Scientist: The target is Protein S100-A12-like from Gekkota.

Target sequence: MPLTEMEQCIQTILKHFHESAAQEGSYDTLNKAELKQFITKNFPTYMKKLKDPKILDNVFEQLDTDQNQEISFGEIMQFITIVAILSHDRIHGGTPESSA

Starting minibinder: SMRRIARRAVRIGKREGTPKAIKQQILTIILARHFFPPPDMPEEEKRALENAEKELRALLKAAQ

Structure prediction before any mutation:
Amino acid sequence: MPLTEMEQCIQTILKHFHESAAQEGSYDTLNKAELKQFITKNFPTYMKKLKDPKILDNVFEQLDTDQNQEISFGEIMQFITIVAILSHDRIHGGTPESSA
Amino acid sequence: SMRRIARRAVRIGKREGTPKAIKQQILTIILARHFFPPPDMPEEEKRALENAEKELRALLKAAQ
């Protein structure tokens, strides 16, 4: 049975996470350079809006909740969740009641 | 509205109080400001996001 479109979305996220994580060190985490590459490669539309690339240093700092200089898959899903929620809010930004 | 995002982020950070939860809210503000700026964002919304980030960072420092 082929994967559904939603199941394929999960596999696509996993694929791109591991492709970036596999470049150096651990295959299951991203260091800072790998995180920057992951965001730049996979979210170019948002990167075009970014005026200061040093903002990605702040993103890494806040995403690395364990302060171990590595980003787990769970932490990447946190980033994706926030991006998804903010994207959803942009679509519905003219309806204040939708967020209540 | 960015003012609602800012107020909610600060409220959640204060309610949860842990460094992890506060960092999640700082990240939300960073991404709202820099990846999702609406065109012609009103100055009040810019200030609300800036003030929320400053408040959350102070809260994080106190929680660590």

Every binding outcome here is a prediction drawn from models of the target and binder together, not a measurement.

What happens in the first trial, with Arg4Glu in the binder's first helix and Leu31Lys in its second?

Colleague: Predicted binding is greatly reduced, and the models find no convincing bound arrangement. Arg4 has no steady contact, whereas Leu31 rests against the target's Phe79 and Ile82. Burying a charge on that nonpolar patch is the likely problem, though the edits aren't tested separately. The start remains the working design.

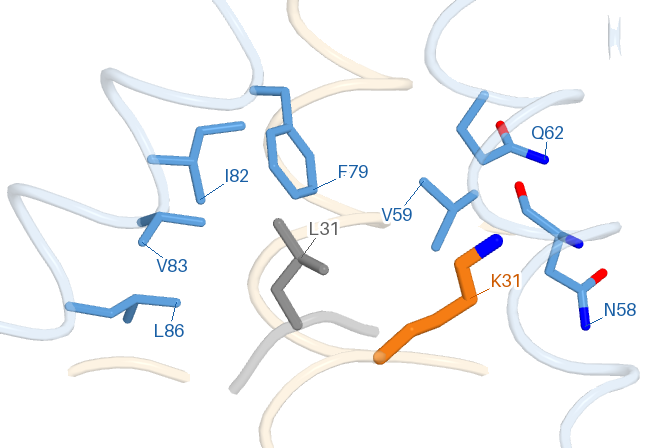
Leu31Lys is laid onto the earlier pose near the target's Phe79 and Ile82, with the old side chain gray, the new one orange and target residues blue. Dashes in these pictures mark polar contacts in a single prediction; the text follows the consensus of the predictions, so the two can differ.

Scientist: What about Ile30Leu in the second helix, with Phe36His in the loop after it?

Colleague: This pair is computed to be strongly unfavorable, again without a reliable pose. Ile30 lies against the target's Asn58, and Phe36 spans its Tyr46, Val83, Leu86 and Ser87. Leucine is a modest change, so I suspect the smaller, more polar histidine suits that largely hydrophobic surface poorly.

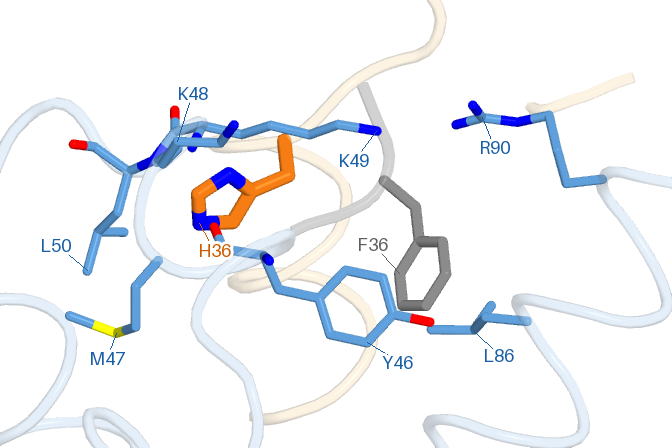
Phe36His is laid onto the earlier pose near the target's Tyr46, Leu86 and Arg90.

Scientist: And Met2Val near the binder's N-terminus, with His34Asn in the second helix?

Colleague: Predicted binding is reduced. Neither residue at position 2 touches the target consistently, and Asn34 meets the target's Leu50 and Ile55 just as histidine does. Asparagine may cover them less well, but the contacts don't really explain the decline.

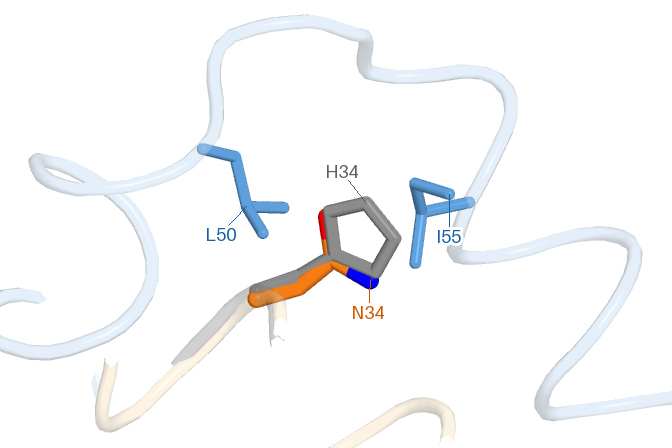
His34Asn is shown with the target's Leu50 and Ile55.

Scientist: How does Met2Asn do alongside Phe36Tyr?

Colleague: The combination is computed to be unfavorable. Asn2 gains a hydrogen bond to the target's Arg90. Tyr36 keeps the contact with Tyr46 and the backbone hydrogen bond to Arg90, but leaves Val83, Leu86 and Ser87. Perhaps the added hydroxyl is hard to accommodate where the plain ring sits.

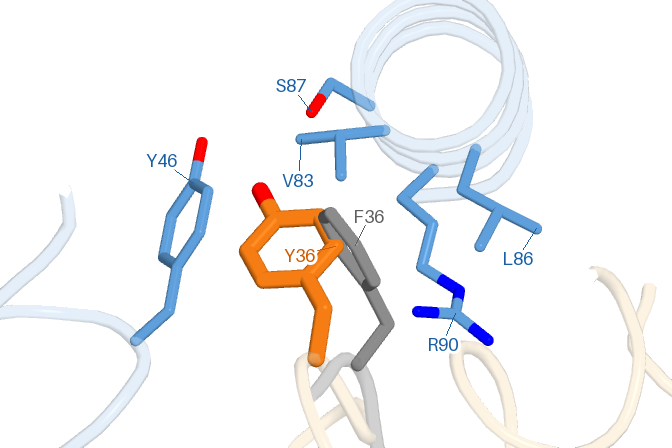
Phe36Tyr is shown with the target's Tyr46, Val83, Leu86, Ser87 and Arg90.

Scientist: Suppose Phe36Tyr comes with Lys23Ala, in the second helix.

Colleague: Then predicted binding is sharply reduced. Lys23 lies along the target's Gln62 and hydrogen-bonds to the backbone of Glu61 and Asp64, which alanine's methyl group cannot do. Tyr36 again leaves Val83, Leu86 and Ser87, now settling by Thr45 and Tyr46, while the binder's His34 and Phe35 lose the target's Leu50. Both ends of the interface appear to loosen.

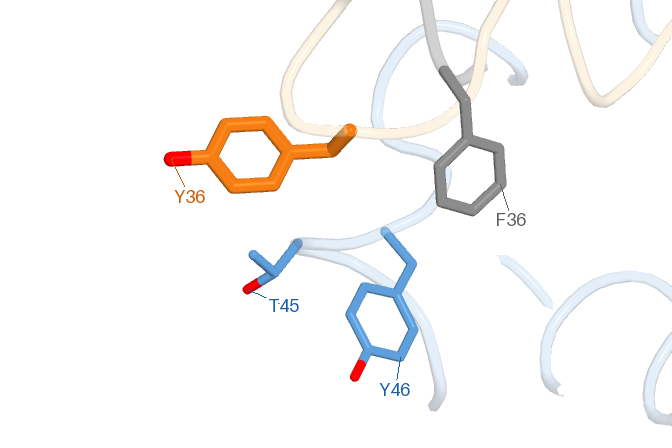
Phe36Tyr is shown by the target's Thr45 and Tyr46, with the old binder laid onto the new pose.

Scientist: What of Leu27Ile, midway along the second helix, with Phe36Thr?

Colleague: They are computed to be highly unfavorable, and no dependable complex emerges. Leu27 nestles among the target's Val59, Gln62, Leu63 and Ile82, where isoleucine's branch near the backbone may fit badly. Threonine, meanwhile, lacks the broad ring of Phe36. Either edit could be responsible.

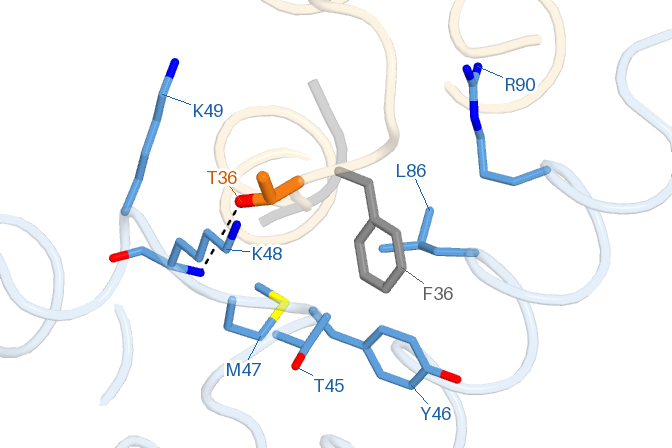
Phe36Thr is shown near the target's Tyr46, Leu86 and Arg90.

Scientist: Next are Thr28Met and Phe35Ile, both in the second helix.

Colleague: Predicted binding is reduced. Met28 extends threonine's contact with the target's Ile82 to Ile85 and Leu86. However, Ile35 touches only Ile55, whereas phenylalanine reaches Ile39, Tyr46, Leu50 and Phe79. The binder's His34 also loses Leu50. Emptying that hydrophobic pocket probably costs more than methionine adds.

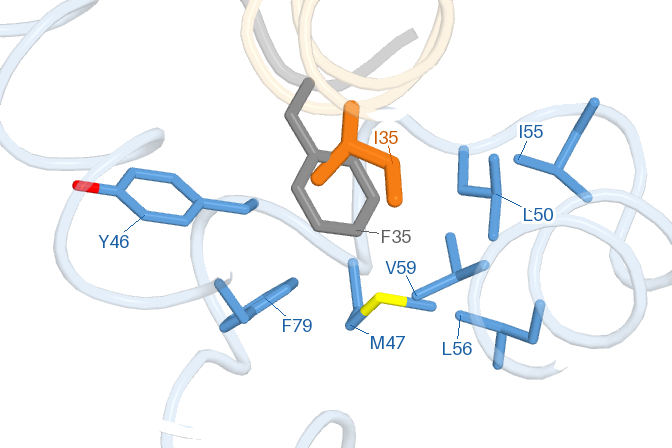
Phe35Ile is shown with the target's Tyr46, Leu50, Ile55 and Phe79.

Scientist: And Pro19Val with Gln24Leu, toward the beginning of that helix?

Colleague: Predicted binding is improved, and this becomes the working design. Gln24 only grazes the target's Gln78 and Ile82, while leucine settles against Thr65 and Gln78, plausibly covering their carbon atoms better. Val19 brushes Gln67, where proline has no steady contact. The binder's Arg7 also gains a salt bridge to the target's Glu97. Leucine looks the likelier contributor, but it isn't isolated.

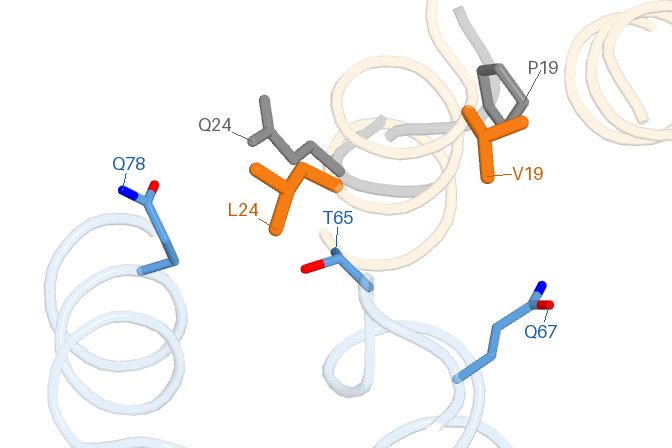
Gln24Leu and Pro19Val are shown with the target's Thr65, Gln67 and Gln78.

Scientist: On that design, what do Leu27Val and Phe35Tyr do?

Colleague: They leave predicted binding greatly reduced. The shorter Val27 loses the target's Val59. Tyr35 keeps Leu50 and picks up Met47, but gives up Ile39, Tyr46 and Phe79, as though its hydroxyl keeps the ring out of the pocket. The binder's Lys23 loses its hydrogen bonds too, and new contacts from the first helix apparently don't compensate.

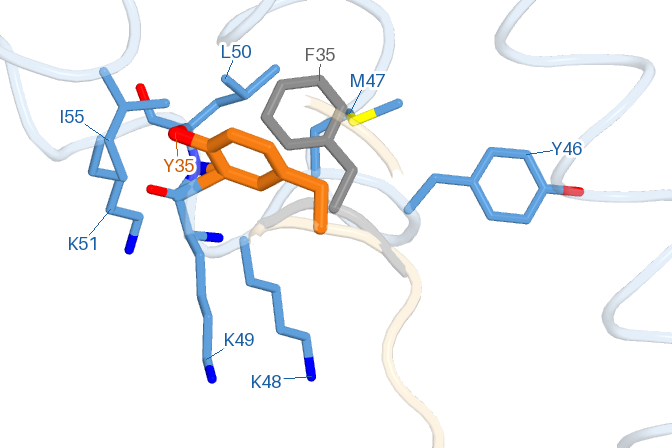
Phe35Tyr is shown with the target's Tyr46, Met47 and Leu50.

Scientist: How about Pro38Ser in the binder's loop and Glu50Asp in its third helix?

Colleague: These are computed to be favorable, so both join the working design. The edited residues' contacts don't explain it: position 38 skims the target's Arg90 either way, and position 50 has no steady partner. Elsewhere, the binder's Ile5 gains Leu86, and Phe35 trades Ile39 for Val83 and a backbone hydrogen bond to Lys49. Phe36 loses Val83, and Arg7's salt bridge disappears. Removing proline might let the loop settle differently.

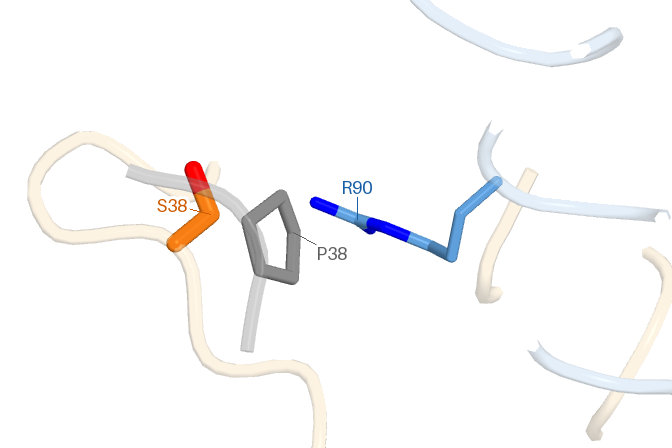
Pro38Ser is shown with the target's Arg90.

Scientist: What follows from Lys23Glu, together with Arg57Thr in the third helix?

Colleague: Predicted binding is heavily reduced. Glutamate cannot donate lysine's hydrogen bonds to the backbone of the target's Glu61 and Asp64, and this acidic stretch probably repels it. It makes only glancing contact with Gln62, Thr65 and Gln67. Thr57 also drops arginine's hydrogen bond to the target's Asn58, so the cost may be shared.

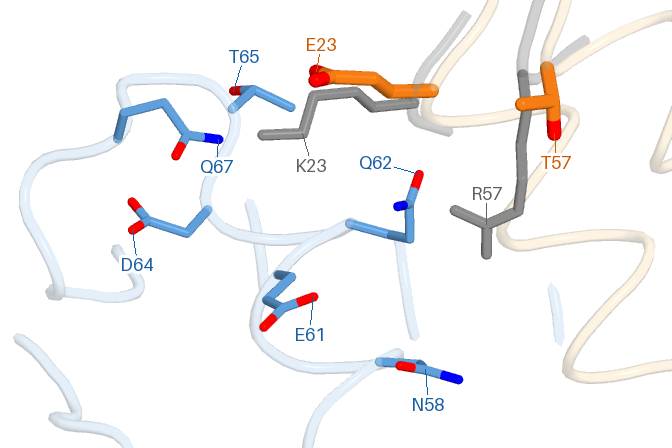
Lys23Glu and Arg57Thr are shown with the target's Asn58, Glu61, Gln62, Asp64 and Thr65.

Scientist: And Met2Arg with Leu27Asn?

Colleague: That pairing is computed to be very unfavorable. Met2, which now lies against the target's Arg90, becomes a positive charge beside another. Asn27 hydrogen-bonds to the backbone of Val59 and touches Gln62, but abandons Leu63 and Ile82. The binder shifts, and Lys23's hydrogen bonds break. A polar bond seems a poor substitute for leucine's hydrophobic fit, though repulsion may contribute.

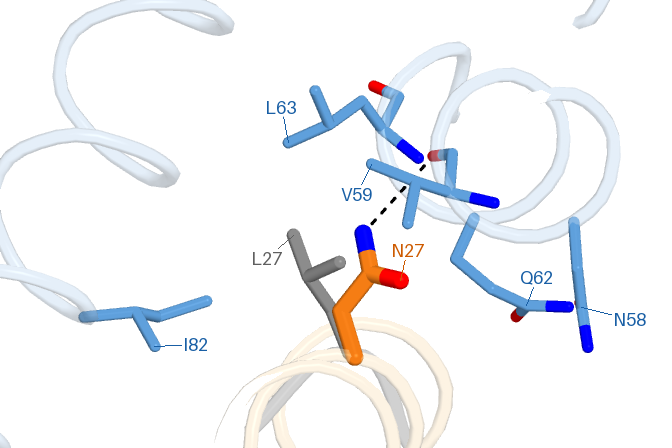
Leu27Asn is shown with the target's Val59, Gln62, Leu63 and Ile82.

Scientist: What if the edits are Lys23Phe and Arg57Met?

Colleague: Predicted binding is again much reduced. Phe23 still lies on the target's Gln62 and Thr65 but cannot hydrogen-bond to the nearby backbone, and Met57 loses Asn58. The binder's Arg4 and Arg8 form salt bridges with the target's Glu97 and Asp89, without rescuing it. Together with the alanine and glutamate results, this suggests that position 23 needs lysine's charged tip.

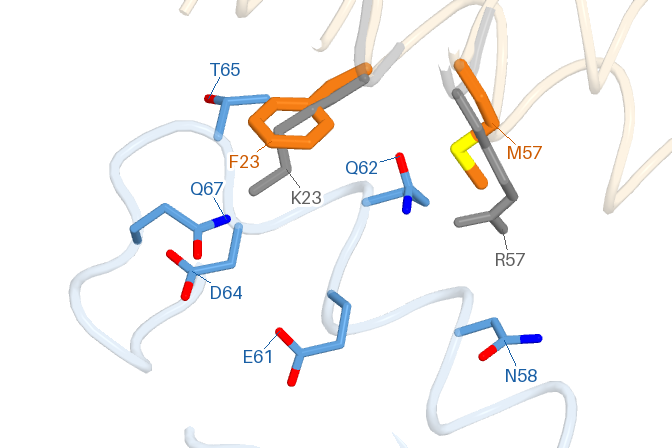
Lys23Phe and Arg57Met are shown with the target's Asn58, Glu61, Gln62, Asp64 and Thr65.

Scientist: How do Ile5Leu in the first helix and Lys20Leu in the second fare?

Colleague: They are computed to be unfavorable. Leu5 barely reaches the target's Leu86, against which isoleucine sits. Leu20 keeps lysine's contact with Thr65, but the binder's Leu24 loses its own. The loop gains backbone hydrogen bonds to Arg90, while Phe35 lets go of Lys49 and Val83. Several small losses may add up.

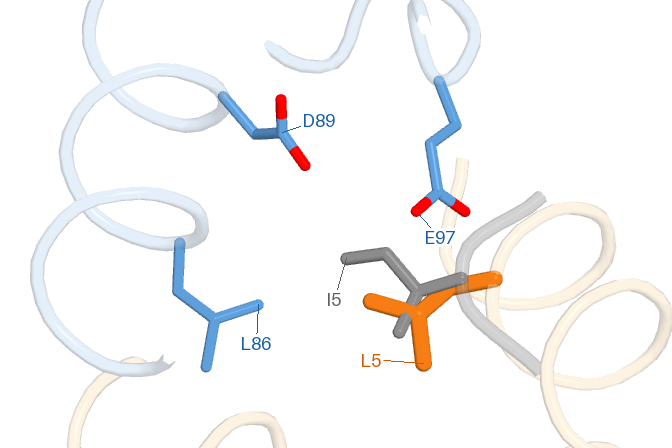
Ile5Leu is shown with the target's Leu86, Asp89 and Glu97.

Scientist: What about Phe36Asp, with Leu60Ile in the third helix?

Colleague: Predicted binding is greatly reduced. Asp36 holds none of phenylalanine's contacts with the target's Tyr46, Leu86, Ser87 and Arg90, despite carrying the opposite charge to Arg90. Neighboring Phe35 also loses the target's Lys49 and Leu50. Position 60 gives up only a faint touch on Gln62, so the missing ring is the likelier cause.

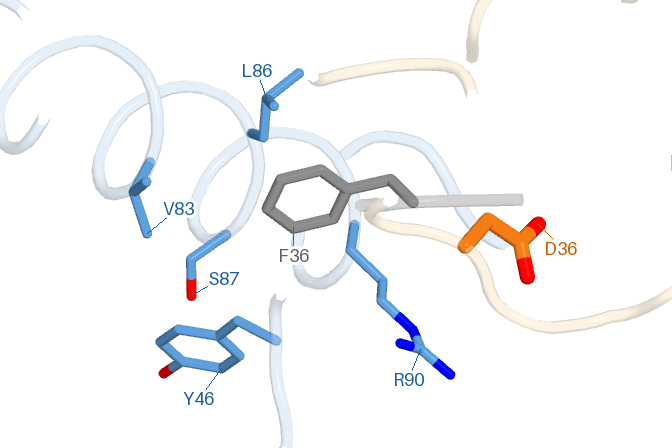
Phe36Asp is shown with the target's Tyr46, Leu86, Ser87 and Arg90.

Scientist: And Pro37Tyr in the loop, with Arg57Phe?

Colleague: The result is computed to be unfavorable. Pro37 rests on the target's Lys49, whereas tyrosine finds no steady partner. Phe57 exchanges the hydrogen bond to Asn58 for a light touch on Gln62, and the binder's Phe35 loses Val83. Neither new ring seems to replace what is removed.

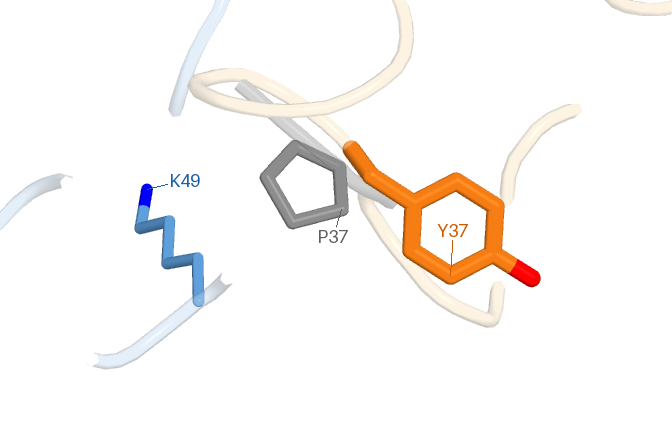
Pro37Tyr is shown with the target's Lys49.

Scientist: Which design comes out best overall?

Colleague: The working design carrying Pro19Val, Gln24Leu, Pro38Ser and Glu50Asp. Its predicted binding is greatly improved over the start, and its interface is modeled with confidence.

Final sequence: SMRRIARRAVRIGKREGTVKAIKLQILTIILARHFFPSPDMPEEEKRALDNAEKELRALLKAAQ

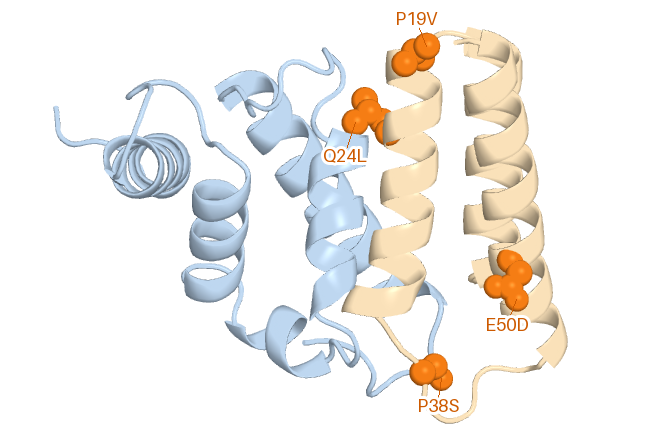
The final complex is shown with the target pale blue, the binder pale orange and side chains that differ from the start as orange spheres.

Scientist: So what does this target want from a binder?

Colleague: Since the edits come in pairs, single-position preferences are inferences. The predictions favor a hydrophobic face on the binder's second helix and loop: Leu27 against the target's Val59, Leu63 and Ile82, Leu31 against Phe79 and Ile82, Phe35 among Tyr46, Leu50, Phe79 and Val83, and Phe36 across Tyr46, Leu86, Ser87 and Arg90.

Around that core, they favor hydrogen-bond donors: Lys23 for the target's backbone at Glu61 and Asp64, and Arg57 for its Asn58. They also favor nonpolar contacts from Leu24 to the target's Thr65 and Gln78, Ile5 to its Leu86, and Pro37 to its Lys49.

They argue against charged, polar or smaller side chains in the core, and against removing the positive charge at position 23. Even close substitutes, such as tyrosine for either phenylalanine or isoleucine for Leu27, appear only in designs with reduced predicted binding.